Biochemist: The target is an ATP-dependent DNA helicase from unclassified Caudoviricetes, possibly just one domain of it.

Target sequence: MNKPQRLILNLKGGDEVRLGGLTLLTVHEVGQPMLKATISAQILKGDEHCIFDHNEDNWKDLESLDSVVVGLGDRLLIGTVEILVASISKRYGEVRLSFQSYDEETAKLLKNLKESLR

Starting binder: LLDYFLELAKGLTDEKDIIYFANEMLDYIEDKDSKKARKYRRKIDEVMEENDEDELEKVIEIFKEFEKEQ

The predicted pose of the binder on its target:
């Protein structure tokens, strides 16, 4: 199985991104608490929403998508989209998120979004 | 930059560790030459977006490119 291409976005507080299996991802705060970012997601269907637990090396259900606090290296699975926190910059107030999916249709939507932003 | 640091990087296999390495090197570049930092961050982003099997090697080569320019 080939690894899917990623879409990398640098997002600030207030930014919104519509993704394939996600209806809307919103960045709320960056750097509060330090080296963290707060995001939310709105899902059109009752898809999975999980965060990777590094201590147990396994995915755990998220209780809510309304206010998710993430740090560097955290991984989220929302629907068919995997999101990796690639960096958090207090200097620029930015979170760098990496998006990928093994679902073919979702991967096409991410690729199309990447090309539209170029 | 010491070859020892680059040798440690070659052993990385986990994506989280590769990201930490890239961020540390981008911070180093920012400290040395802030004018070039956005250029190298963009180069790293492009390599990671391709997600090829030689991603780590490409990241290391980008940092070697910076070192040669110093």

Structural biologist: Nothing here comes from the bench: the structures and all changes in binding are computed.

Biochemist: The first candidate carries N51→D in a binder loop. What does the asparagine touch?

Structural biologist: It hydrogen-bonds to the target's K3, R6 and P4 backbone. With the replacement, the modelled interface deteriorates, and no reliable pose emerges. Aspartate may suit the positive neighbours, but it lacks the amide's hydrogen-bond donor.

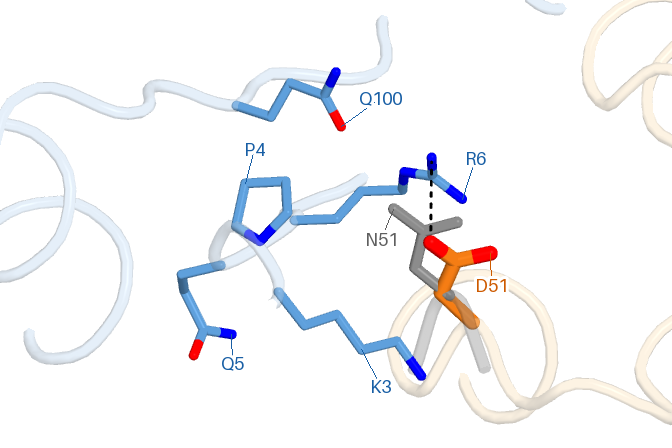
Binder N51→D near target K3, P4 and R6, with the old side chain gray, the new one orange and target residues blue. Here and below, any dashes link polar atoms that lie close in one sampled model; the text goes by what most predictions agree on, which may be fewer bonds.

Biochemist: What about N23→S, in the binder's second helix?

Structural biologist: N23 hydrogen-bonds to the target's A86 backbone and R96. The modelled interface improves, making this the incumbent. Serine keeps both bonds, while binder Y20 gains contact with target L84 and binder D31 pairs with target R91, though a few other contacts go. Perhaps the smaller residue lets the helix settle differently.

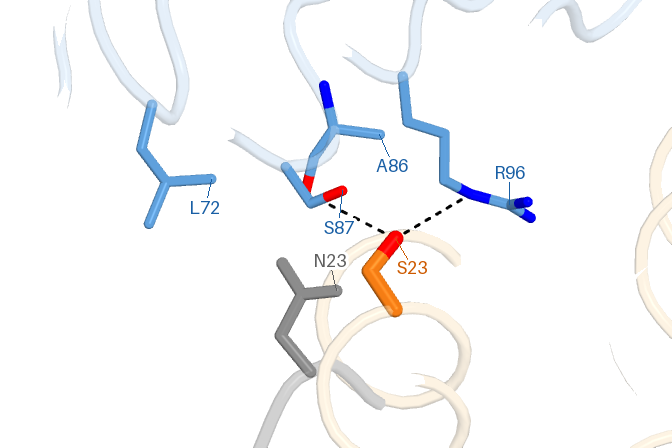
Binder N23→S beside target A86 and R96.

Biochemist: And L26→K together with E49→I?

Structural biologist: L26 only grazes target R96. E49, in the third helix, lies against target R6, L7, I8 and K114, bonding to the I8 backbone and pairing with K114's charge. The modelled interface deteriorates sharply, leaving no dependable pose. Isoleucine cannot make those polar links, and lysine may repel R96; either could be responsible.

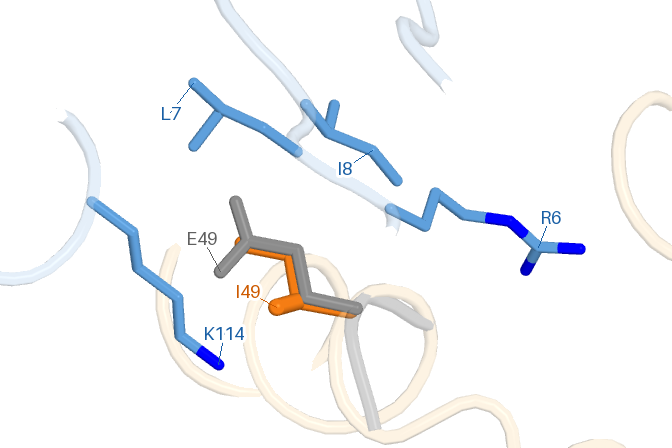
Binder E49→I, laid onto the incumbent's pose, with target R6, L7, I8 and K114.

Biochemist: Suppose R41→T accompanies N51→D?

Structural biologist: R41 rests on target N10 and forms a salt bridge with E94; N51 touches target K3 and R6. Against the incumbent, the modelled interface deteriorates. D51 pairs with R6 but leaves K3, and T41 loses E94 and scarcely reaches N10. The new bridge apparently cannot offset the losses.

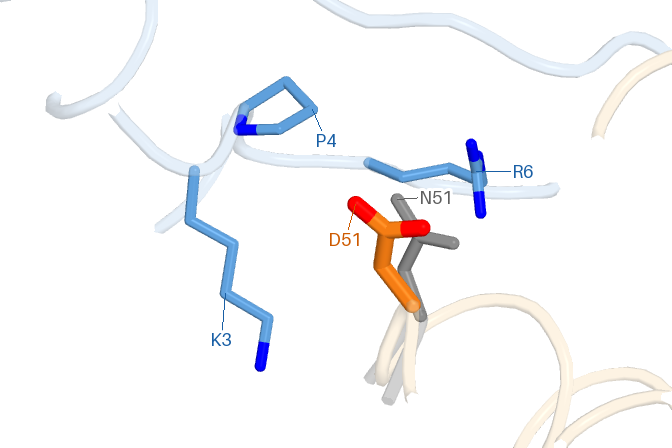
Binder N51→D with target K3, P4 and R6.

Biochemist: How does S23→R fare?

Structural biologist: The serine bonds to the target's A86 backbone and R96. Here the modelled interface deteriorates, and the binder's placement becomes uncertain. A long, positive side chain probably crowds this spot and repels R96.

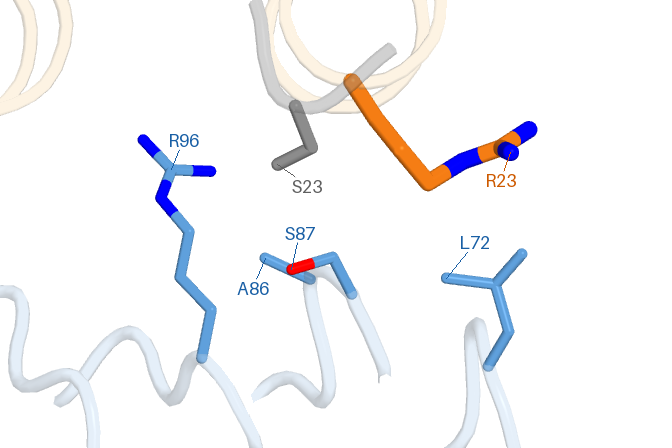
Binder S23→R near target A86 and R96.

Biochemist: What happens with D45→N, in the third helix?

Structural biologist: D45 touches target I8, hydrogen-bonds to N10 and forms a salt bridge with R96. The modelled interface deteriorates. Asparagine retains I8 and N10, but the bridge disappears, as does binder S23's bond to R96. The charge seems to hold that arginine in position.

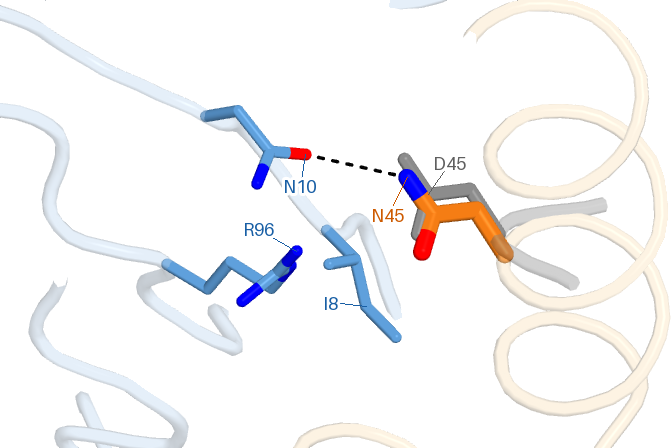
Binder D45→N among target I8, N10 and R96.

Biochemist: Take D31→K with S34→V.

Structural biologist: D31 pairs with target R91, and S34 just brushes Y92. This candidate's modelled interface deteriorates badly, without a trustworthy pose. Reversing the charge beside R91 is a plausible cause, though valine's share is unknown.

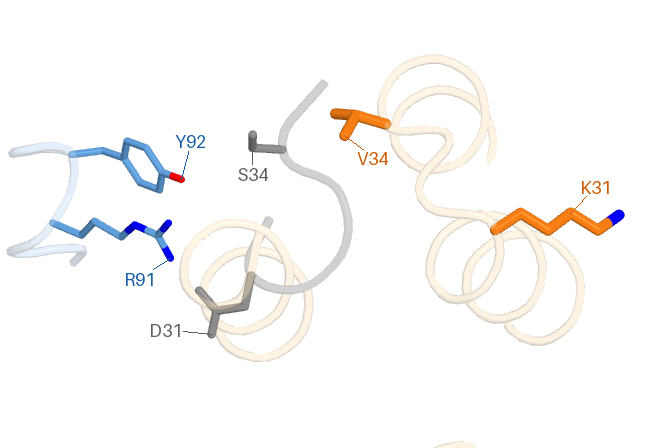
Binder D31→K and S34→V, laid onto the incumbent's pose, near target R91 and Y92.

Biochemist: And E49→K alone?

Structural biologist: That glutamate links the target's I8 backbone and K114 while lying along R6 and L7. The modelled interface deteriorates severely, and no convincing pose remains. Lysine would bring positive charge between R6 and K114, and like isoleucine it cannot accept the backbone hydrogen bond.

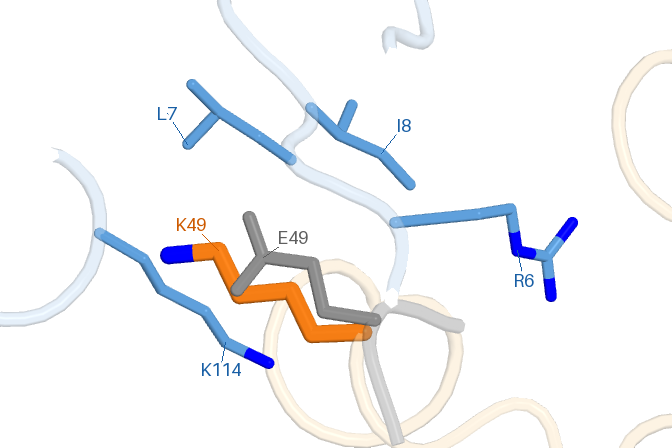
Binder E49→K with target R6, L7, I8 and K114.

Biochemist: What does N51→E do?

Structural biologist: N51 sits against target K3 and hydrogen-bonds to R6. Again the modelled interface deteriorates greatly, with no settled pose. Both acids have now fared poorly, suggesting that this loop prefers a neutral amide despite the positive charges nearby.

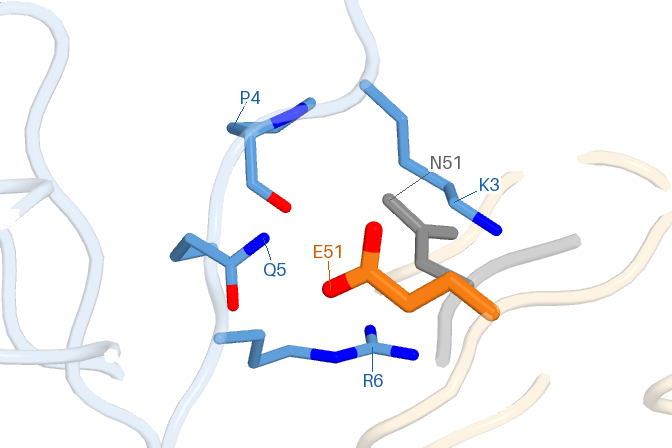
Binder N51→E near target K3, P4 and R6.

Biochemist: How about Y20→L, in the second helix?

Structural biologist: Y20 contacts target G73 and L84 and bonds to the G73 backbone. The modelled interface improves, so leucine joins S23 in the incumbent. It gives up the hydrogen bond and nestles against G73 and A86. Binder S23 now also presses on A86, and binder E15 bonds to target Q100. A compact hydrophobic group probably fits these small residues better.

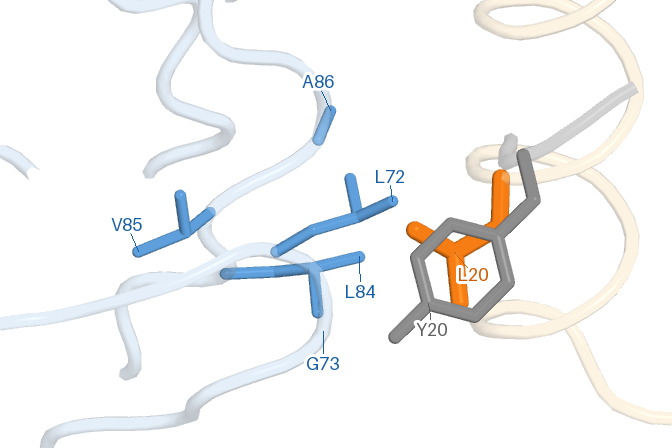
Binder Y20→L beside target G73, L84 and A86.

Biochemist: Next comes E30→D with M48→L.

Structural biologist: E30 leans on target Y92; M48 covers target I8 and makes a backbone hydrogen bond to R6. The modelled interface improves markedly, and both replacements enter the incumbent. L48 keeps methionine's contacts, while D30 adds a salt bridge to R91 and a hydrogen bond to Y92. The shorter acid may be better placed, but leucine could contribute too.

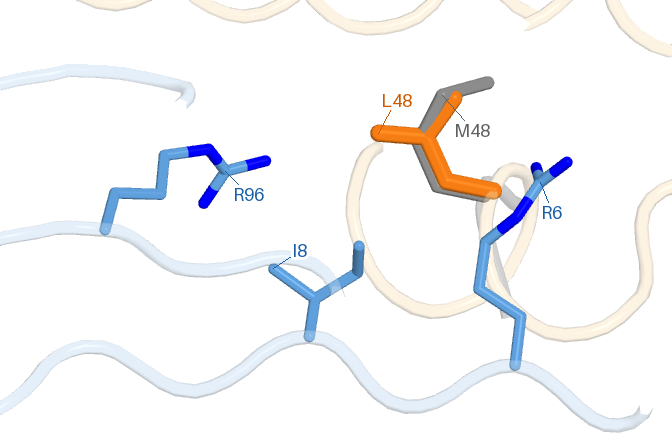
Binder M48→L with target R6 and I8.

Biochemist: What if L26→I is combined with D30→E?

Structural biologist: L26 skims target R96, and D30 engages R91 and Y92. The modelled interface deteriorates. I26 remains peripheral, and E30 touches Y92 without either polar link, although binder D31 picks up R91. The longer acid may overshoot, but its effect isn't isolated.

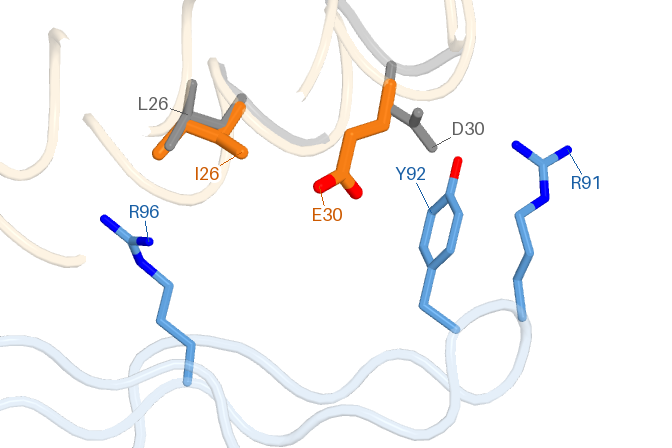
Binder L26→I and D30→E near target R91, Y92 and R96.

Biochemist: And I19→L plus S34→M?

Structural biologist: I19 fits against target R6, L84 and S98, whereas S34 hardly meets Y92. The result is a modelled interface that deteriorates steeply. L19 loses S98, and M34 gains contact with Y92. Isoleucine's branching may matter, or bulk at 34 may be unwelcome; these modest contact changes don't explain so large a drop.

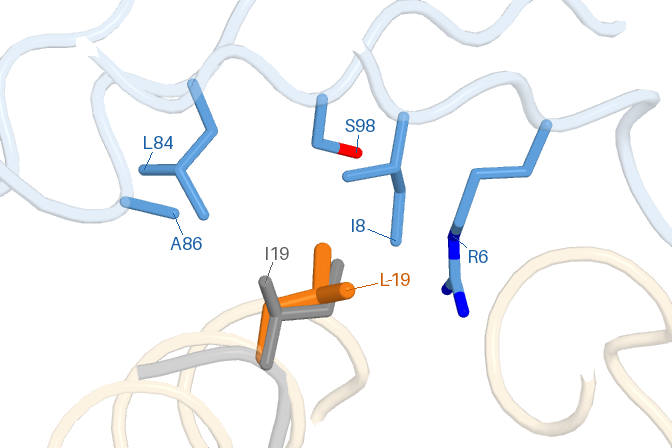
Binder I19→L among target R6, L84 and S98.

Biochemist: What comes of E15→D with D30→E?

Structural biologist: E15 pairs with target R6 and bonds to Q100; D30 holds R91 and Y92. With both lengths altered, the modelled interface deteriorates. D15 keeps R6 but loses Q100, and E30 retains only a glancing touch on Y92. Reach seems important, though the two effects cannot be separated.

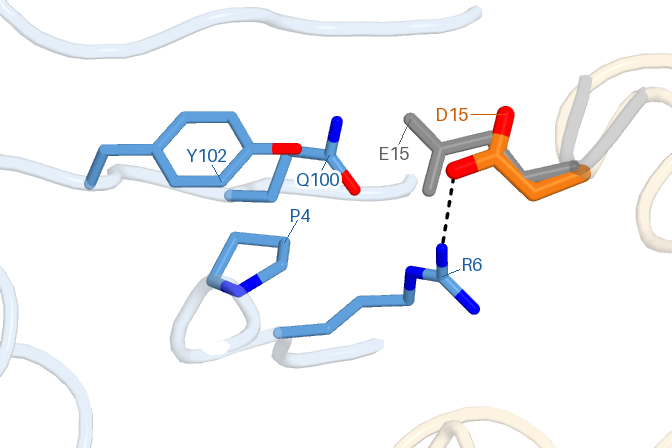
Binder E15→D near target R6 and Q100.

Biochemist: Consider K16→L.

Structural biologist: K16 lies against target R75 and L84. The modelled interface deteriorates. Leucine keeps both neighbours, and binder L20 even gains L84, so the contacts offer no explanation.

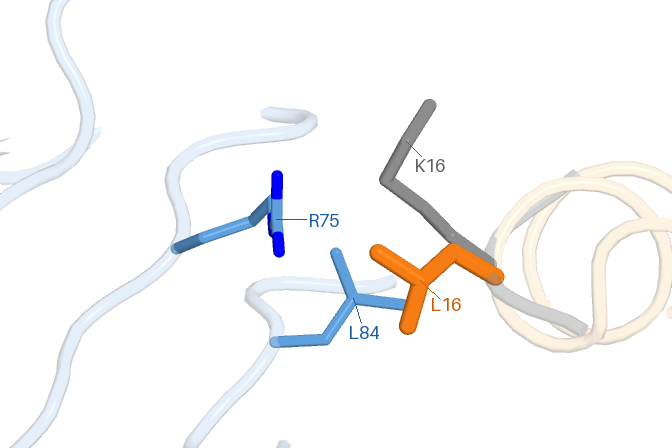
Binder K16→L beside target R75 and L84.

Biochemist: And K36→L, in the third helix?

Structural biologist: K36 has no lasting contact with the target. The modelled interface is essentially unchanged, and the incumbent stays. Leucine makes no stable contact either, presumably because this position lies outside the interface.

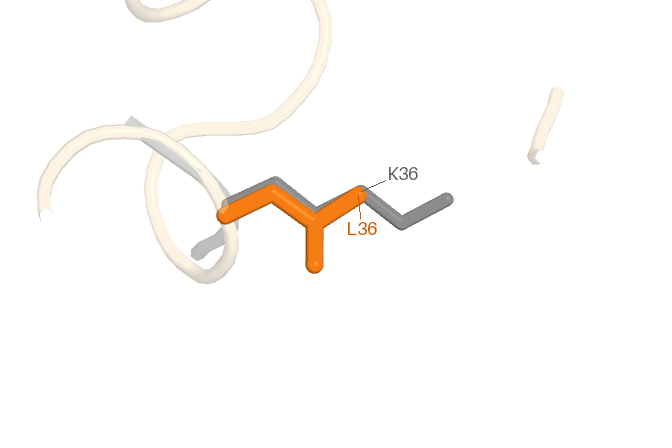
Binder K36→L, with no target residue close enough to draw.

Biochemist: What about S34→W with I44→E?

Structural biologist: S34 and I44 make only faint contact with target Y92 and R96, respectively. The modelled interface deteriorates heavily. W34 still just brushes Y92, while E44 forms a salt bridge with R96 and binder I19 loses target S98. Perhaps removing a hydrophobic residue unsettles the binder's helices, or tryptophan is too bulky.

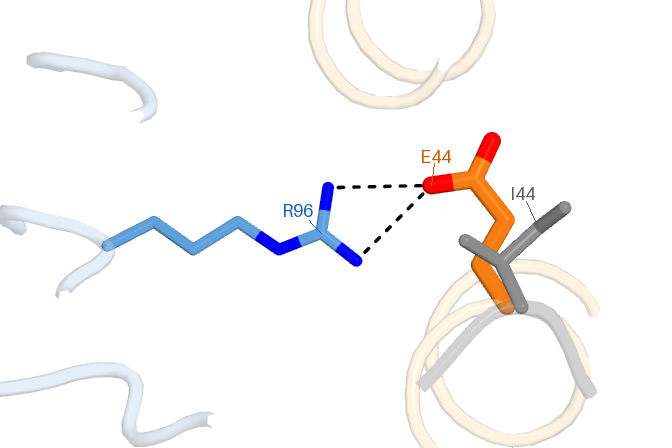
Binder I44→E beside target R96.

Biochemist: Which design is best overall?

Structural biologist: The incumbent carrying Y20→L, N23→S, E30→D and M48→L. Its modelled interface improves greatly on the starting one and is predicted with confidence.

Final binder: LLDYFLELAKGLTDEKDIILFASEMLDYIDDKDSKKARKYRRKIDEVLEENDEDELEKVIEIFKEFEKEQ

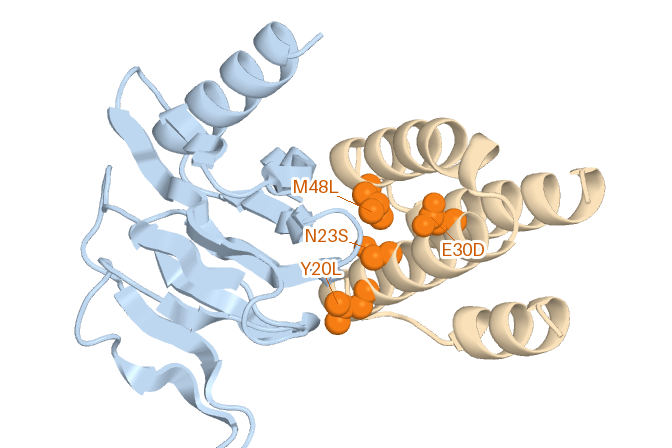
The final complex, with the target pale blue, the binder pale orange and side chains that differ from the start as orange spheres.

Biochemist: So what does this target want from a binder?

Structural biologist: The predictions favor compact hydrophobic residues over its strands: binder I19 on target L84 and S98, L20 on G73 and A86, and L48 on I8, with a small polar S23 beside A86 and R96. Around these they favor well-placed acids: binder E15 and E55 at target R6, D30 at R91 and Y92, D45 at R96, and E49 at K114 and the I8 backbone. Binder K16, neutral N51, and R41, which pairs with target E94, also look worth keeping.

They disfavor positive residues at binder positions 23 and 49, neutralizing 45, and acids at 51. Lengthening D30 or enlarging S34 looks risky too, though those replacements only appear alongside others. An extra salt bridge alone is no guarantee of better predicted binding.